The target is a Rieske (2Fe-2S) protein from Acidimicrobiia.

Target sequence: MSWVDITSSIADVEQITPITIGDLHLVVVRVNERWLAFEDRCSHAGCAFSQDGELDGTTAICYCHGSEFDITTGEATRPPAVEPIRTFPVRASENAIEVDVSSGS

Starting minibinder: DEVDEEEKEEYKRELEEMFREIVSEFGPEMAEELREARETFSYWMTLFENAKSKREQRRARRVLIRHLIYLRREVREAKAQ

Backbone model:
């Protein structure tokens, strides 16, 4: 099953909190009533957004070299990164938040 | 929400001094890291200097400060090897 229940892992939607599922490291956040999930790894040099990054709306900023990404699509929007980061579908119900780890782009 | 030019120049001097101190610790084995660090700092400093609003200026300054913290950690880890 590709959907993973992450409800117990989410403590504060205002912080970049890493979530580990097997070998996958990702960040799950809520922005403007949307749940978004993306790989916790900058595509340029591999820095973790949870350690050396921040969010400004739907833009993820990596402090290591200043790359930026649109976390709704994964596209790199500011160099030096050129490759996208993986994003993952999230579904939420009254009692659960789940991430589809098989769909990562 | 206008940018205060005197405050901007003071921040610029402080950021440039911090950058010089940190990169002065880079050894010859860190040449590629140094090149990337200079490019990143120059890029964000340009955004900081050209910011049209205090919001833009604060964002660029925050990125510069966090970048410098990352660089200091990187150089310390390299020297601990």
């Amino acid at each position: 099953m590709s959907w993973v229940d992450i409800t117990s892992s989410i403590a504060d939607v205002e912080q970049i909190t890493p979530i580990t599922i097997g070998d996958l490291h990702l960040v799950v956040v809520r922005v403007n009533e949307r749940w978004l999930a993306f790989e916790d790894r900058c595509s340029h040099a591999g820095c973790a957004f949870s350690q050396d990054g921040e969010l400004d709306g739907t833009t993820a900023i990596c402090y290591c070299h200043g790359s930026e990404f649109d976390i709704t699509t994964g596209e790199a929007t500011r160099p030096p990164a050129v490759e996208p980061i993986r994003t993952f579908p999230v579904r939420a119900s009254e009692n659960a938040i789940e991430v589809d780890v098989s769909s990562g782009s | 929400d206008e940018v205060d030019e005197e405050e901007k120049e003071e921040y610029k001097r402080e950021l440039e001094e911090m950058f010089r101190e940190i990169v002065s610790e880079f050894g010859p084995e860190m040449a590629e890291e140094l090149r990337e660090a200079r490019e990143t700092f120059s890029y964000w400093m340009t955004l900081f200097e050209n910011a049209k609003s205090k919001r833009e200026q604060r964002r660029a300054r925050r990125v510069l400060i966090r970048h410098l913290i990352y660089l200091r950690r990187e150089v310390r880890e390299a020297k601990a090897q």

All structures and binding changes here are a model's predictions for each variant, not measurements.

## Variant 1

With the starting binder as the template, what do Arg55→Lys and Arg59→Pro in helix 3 do?

The variant ranks far worse, and no reliable complex is predicted. Binder Arg55 has no steady target contact, but Arg59 forms salt bridges with target Asp56 and Glu68. Proline removes that charge and tends to break helices, making it the likelier cause, though neither swap is tested alone.

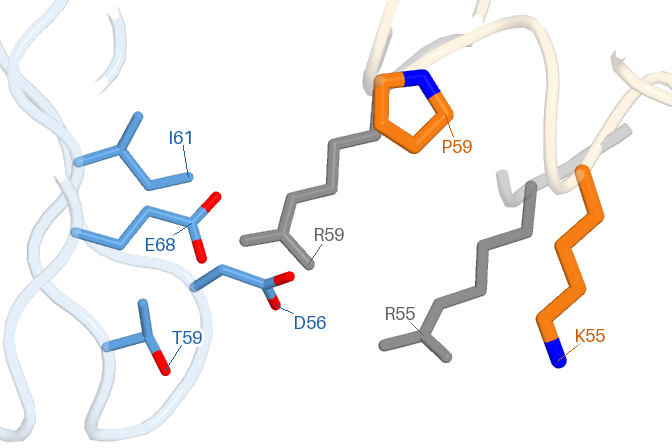
Arg59→Pro and Arg55→Lys with target Asp56, Ile61 and Glu68; old side chains are gray, new ones orange and target residues blue. In every panel, a dashed line is a polar contact in that particular model; a bond that most other predictions lack is treated as absent in the text.

## Variant 2

How does His67→Ile in helix 3 fare?

It is predicted to impair binding. Binder His67 hydrogen-bonds to the backbone of target Tyr63 and Cys64, whereas isoleucine can only rest against Tyr63. Added packing elsewhere, on target Glu68 and Ile61, apparently cannot replace those bonds.

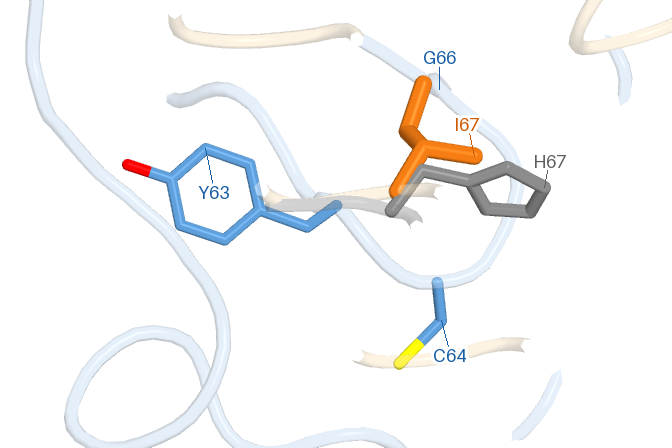
His67→Ile with target Tyr63, Cys64 and Gly66.

## Variant 3

What follows from Thr40→Leu in helix 2 with Arg73→Ser in helix 3?

The pair underperforms badly in silico, leaving the binder without a convincing placement. Binder Thr40 lies against target His65 and hydrogen-bonds to its backbone, while binder Arg73 pairs with target Asp52. Leucine lacks the hydroxyl and serine the charge, so either could be responsible.

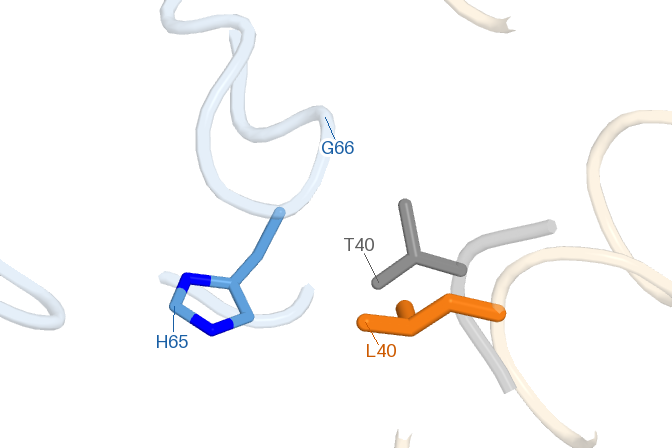
Thr40→Leu with target His65 and Gly66.

## Variant 4

What if Tyr43→Asn in helix 2 accompanies His67→Phe?

This ranks worse than the template. Binder Tyr43 packs against and hydrogen-bonds to target Arg78, but the shorter asparagine finds no lasting partner. Phenylalanine, with no polar group, only grazes target Tyr63 and Cys64. Binder Thr40 also loses its bond to target His65.

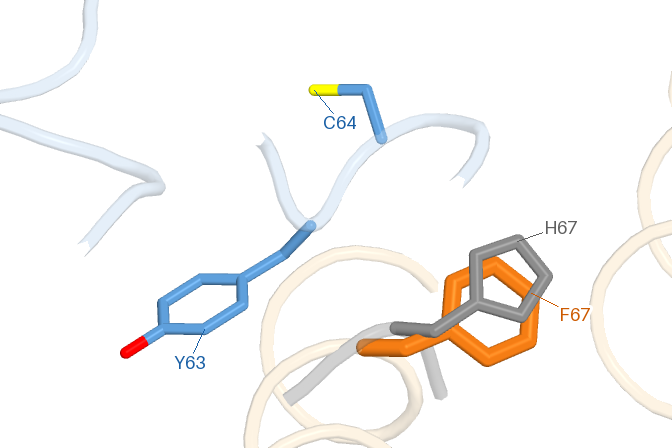
His67→Phe with target Tyr63 and Cys64.

## Variant 5

How do Thr40→Ser and, in helix 3, Arg62→His compare with the template?

They are predicted to impair binding. Serine keeps a hydroxyl yet scarcely reaches target His65, suggesting that threonine's methyl helps position it. Binder residue 62 trades a salt bridge with target Glu54 for a hydrogen bond to target Tyr63. Bonds to target Arg78, Glu68 and Cys64 also disappear, and the swaps' effects cannot be separated.

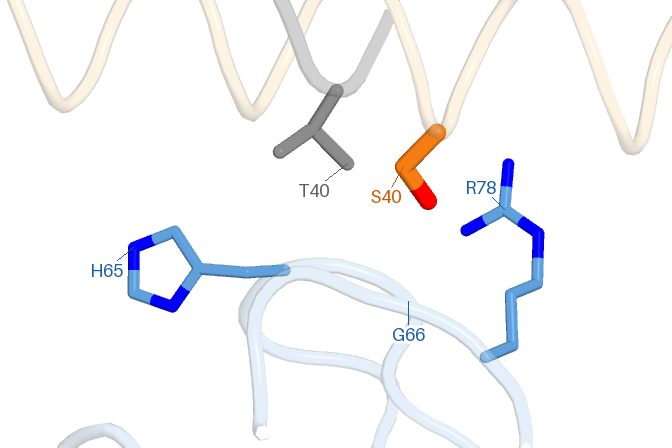
Thr40→Ser with target His65, Gly66 and Arg78.

## Variant 6

What happens with Trp44→Ser in helix 2 plus His67→Phe?

The variant underperforms in silico. Binder Trp44 covers target Gly66, a contact the small serine gives up, and Phe67 again makes no backbone bonds. Binder Glu36 and Thr40 both lose their hydrogen bonds to target His65, so the disturbance seems to spread.

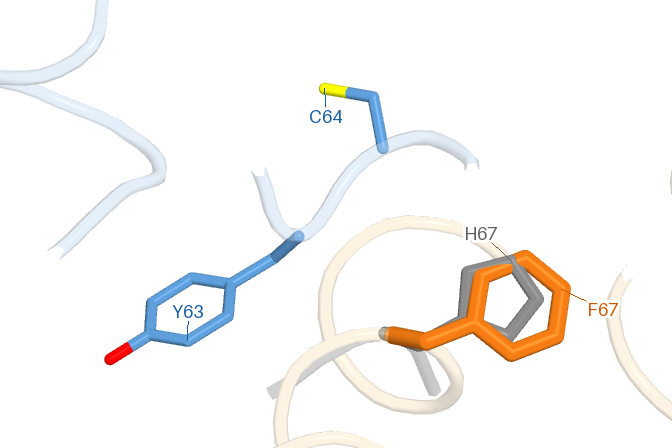
His67→Phe beside target Tyr63 and Cys64.

## Variant 7

What does Val63→Phe in helix 3 do?

It is predicted to improve binding and becomes the template. The binder's valine packs only against target Tyr63, while phenylalanine also reaches target Glu54 and Ile61. Covering more of this surface probably outweighs the lost salt bridge between binder Arg59 and target Glu68.

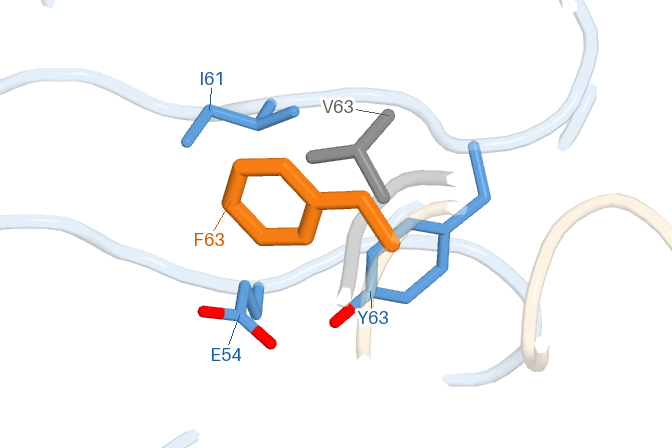
Val63→Phe with target Glu54, Ile61 and Tyr63.

## Variant 8

How does the new template respond to Tyr70→Arg in helix 3?

The result ranks far worse, with no dependable binding arrangement. Binder Tyr70 sits against target Cys47 and Cys64. These weakly polar loop residues plausibly suit an aromatic ring better than a flexible, charged side chain.

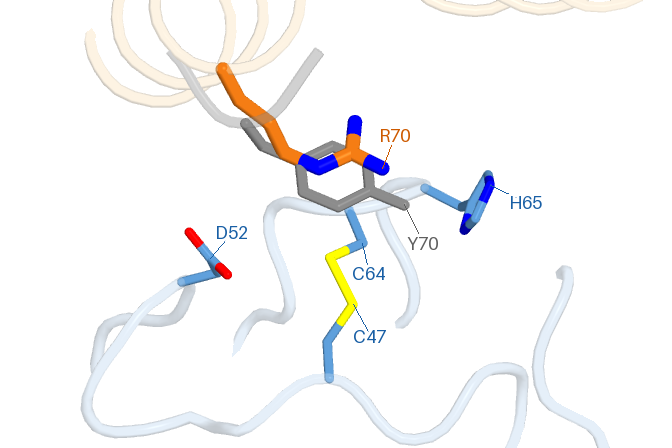
Tyr70→Arg with target Cys47, Asp52, Cys64 and His65.

## Variant 9

What does His67→Phe do on its own?

It underperforms the template in silico. The ring merely brushes target Tyr63 and Cys64, and binder Thr40 loses its bond to the backbone of target His65. Taken with the isoleucine result, this suggests the site needs histidine's hydrogen-bonding nitrogens more than hydrophobic bulk.

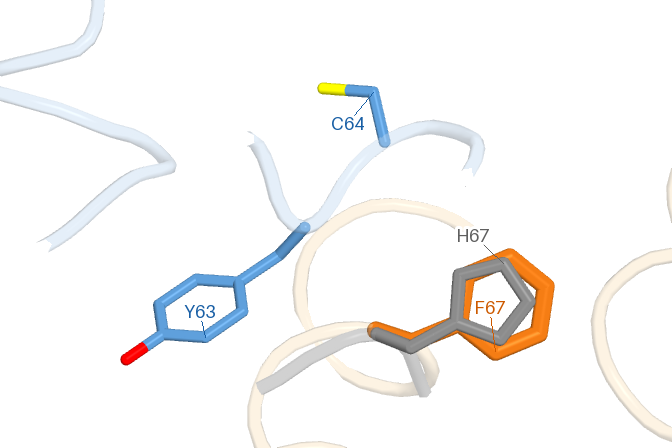
His67→Phe near target Tyr63 and Cys64.

## Variant 10

Where does Tyr43→Arg rank?

It ranks worse. Arginine gains a hydrogen bond to the backbone of target His65 but surrenders tyrosine's contacts with target Arg78. Binder Thr40 loses its own bond to that backbone, and binder Phe63 leaves target Glu54. Although binder Arg59 regains target Glu68, the exchange appears to be a net loss.

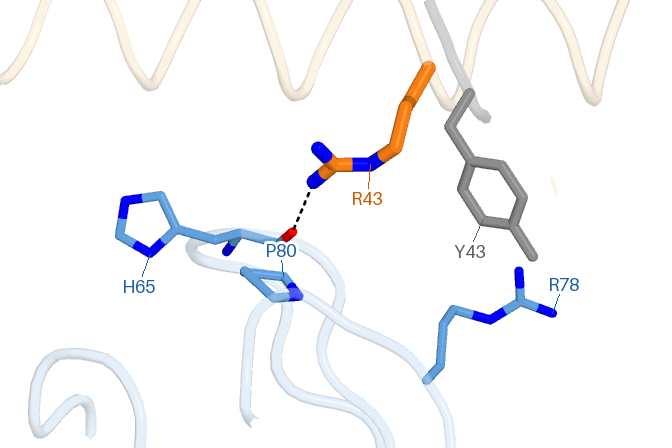
Tyr43→Arg with target His65, Arg78 and Pro80.

## Variant 11

What about Tyr43→Arg together with Leu47→Asp, one turn along helix 2?

The pair strongly outperforms the template in silico, and both swaps are carried forward. Binder Arg43 now hydrogen-bonds to the backbone of target His65, Gly66 and Pro79, and lies against target Arg78 despite their like charges. Binder Leu47 has no steady target contact, and its replacement only skims Arg78.

Since Tyr43→Arg alone ranks worse, Asp47 makes the difference in this pairing. Its negative charge may ease repulsion between the arginines and steer binder Arg43 toward the target backbone. Whether it would help alone is untested.

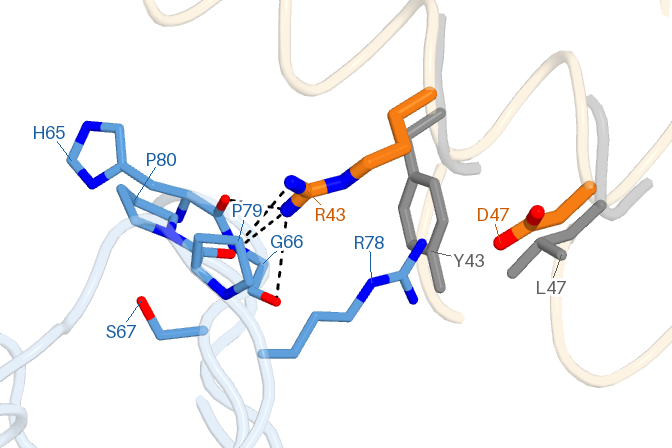
Tyr43→Arg and Leu47→Asp with target His65, Gly66, Arg78 and Pro79.

## Variant 12

How do His67→Phe and Tyr70→Arg fare on this template?

They are predicted to impair binding severely, and no trustworthy complex emerges. The swaps remove the side chains that bond to the backbone of target Tyr63 and Cys64 and cover target Cys47 and Cys64. Each ranks worse alone on the previous template, so both probably contribute.

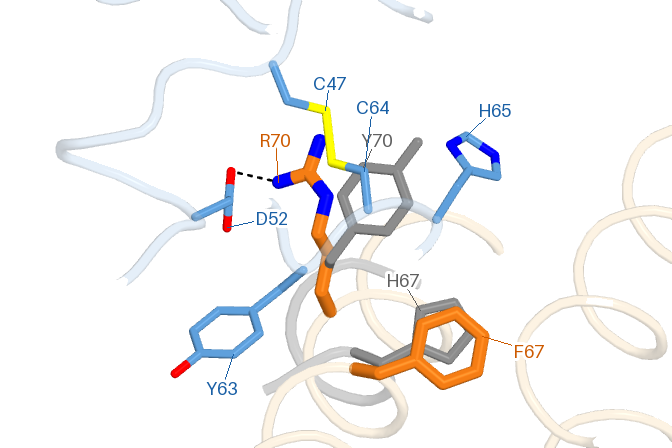
Tyr70→Arg and His67→Phe with target Cys47, Tyr63 and Cys64.

## Variant 13

What if Tyr70→Arg is the only swap here?

It again ranks far worse, and the binder's placement is uncertain. Even with binder His67 intact, the bonds from binder Arg43 apparently cannot compensate for losing the ring against target Cys47 and Cys64.

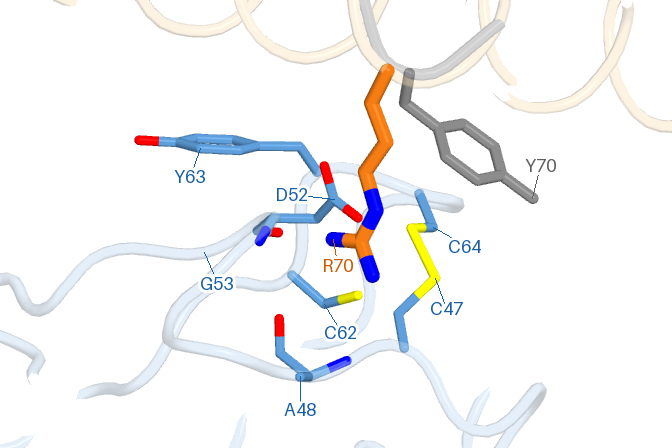
Tyr70→Arg laid onto the template's pose, with target Cys47, Asp52, Tyr63 and Cys64.

## Variant 14

What comes of Trp44→Tyr with Arg59→Phe?

The variant greatly underperforms in silico and cannot be placed confidently on the target. In the template, binder Trp44 rests on target Tyr63 and Gly66, and binder Arg59 pairs with target Asp56. The smaller ring, the missing charge or both could explain the drop.

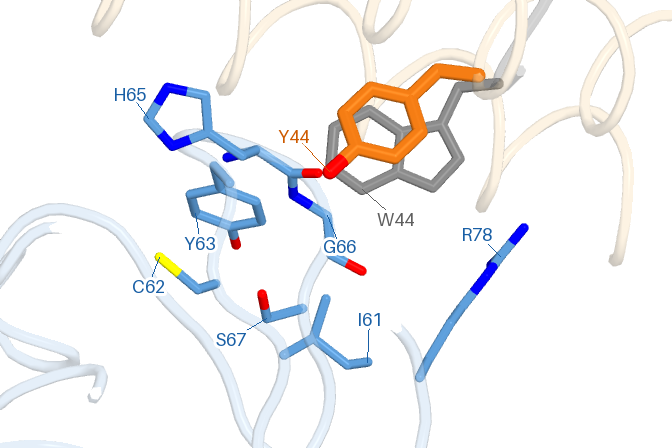
Trp44→Tyr laid onto the template's pose, with target Tyr63, His65 and Gly66.

## Variant 15

How does Arg59→Gln compare?

It is predicted to impair binding sharply. Glutamine is polar but shorter and neutral, and the salt bridge with target Asp56 dwindles to a glancing contact. This single swap points to that charge pair as an important anchor.

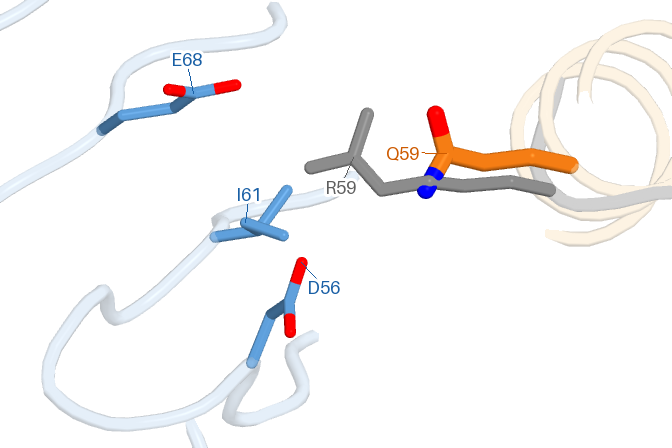
Arg59→Gln with target Asp56, Ile61 and Glu68.

## Variant 16

What do Asp47→Asn and Arg59→Lys do together?

They rank far worse. Lysine keeps the charge but pairs with target Glu68 instead of Asp56, coming close to the like-charged target Arg78. Binder Asn47 still grazes Arg78, yet binder Arg43 loses its backbone bonds to target Gly66 and Pro79. That fits a supporting role for Asp47's charge, though either swap could drive the decline.

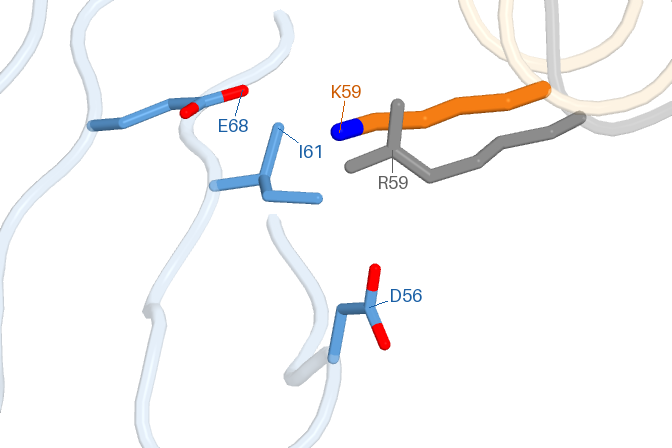
Arg59→Lys with target Asp56, Ile61 and Glu68.

## Variant 17

What results from Glu10→Arg in helix 1 with Tyr70→Arg?

The pair underperforms by a wide margin in silico, yielding no credible complex. Binder Glu10 makes no steady target contact. Tyr70→Arg gives this outcome alone, so lost packing on target Cys47 and Cys64 is the simplest explanation.

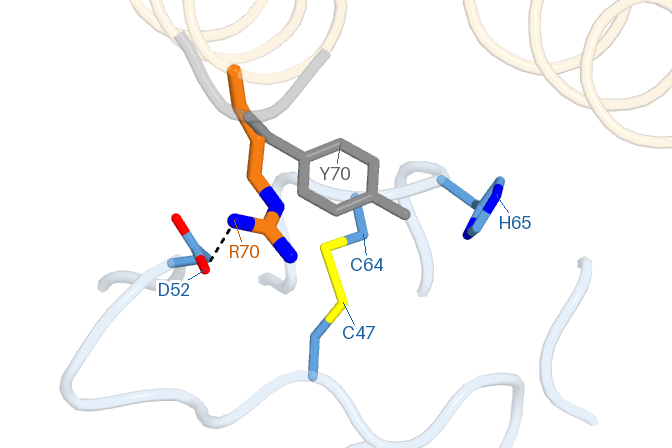
Tyr70→Arg beside target Cys47, Asp52, Cys64 and His65.

## What the target wants

The best design carries Val63→Phe, Tyr43→Arg and Leu47→Asp. It ranks far better than the start and has a confidently predicted interface.

Final sequence: DEVDEEEKEEYKRELEEMFREIVSEFGPEMAEELREARETFSRWMTDFENAKSKREQRRARRFLIRHLIYLRREVREAKAQ

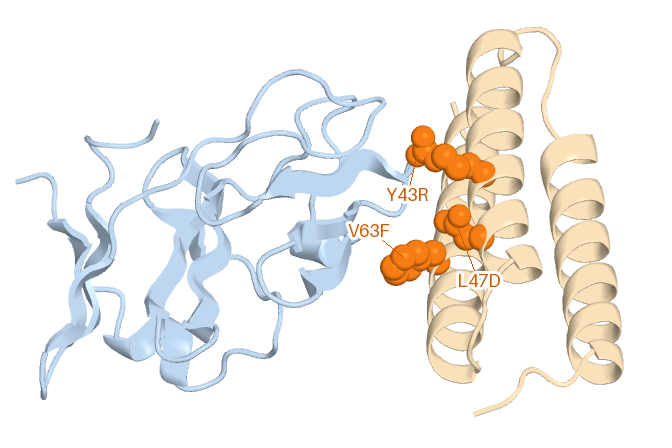
The whole final complex, with the target pale blue, the binder pale orange and side chains that differ from the start as orange spheres.

The predictions favor a binder whose helices 2 and 3 hydrogen-bond to the target backbone from Tyr63 to Gly66. Binder Thr40, Arg43 and His67 supply those bonds, with binder Glu36 also engaging target His65. Arginine at binder position 43 is favored when an acidic residue accompanies it at 47.

Around this polar center, the predictions favor aromatic side chains: binder Trp44 on target Tyr63 and Gly66, binder Phe63 across target Glu54, Ile61 and Tyr63, and binder Tyr70 on target Cys47 and Cys64. Binder Arg66 adds packing on target Tyr63. Binder arginines 59, 62 and 73 meet target Asp56, Glu54 and Asp52 respectively, with the clearest evidence for Arg59.

On the binder, the predictions argue against arginine at 70, nonpolar replacements for His67, and giving up Arg59's salt bridge. Replacing Thr40 or Trp44 also looks unfavorable, though those positions are only changed alongside others.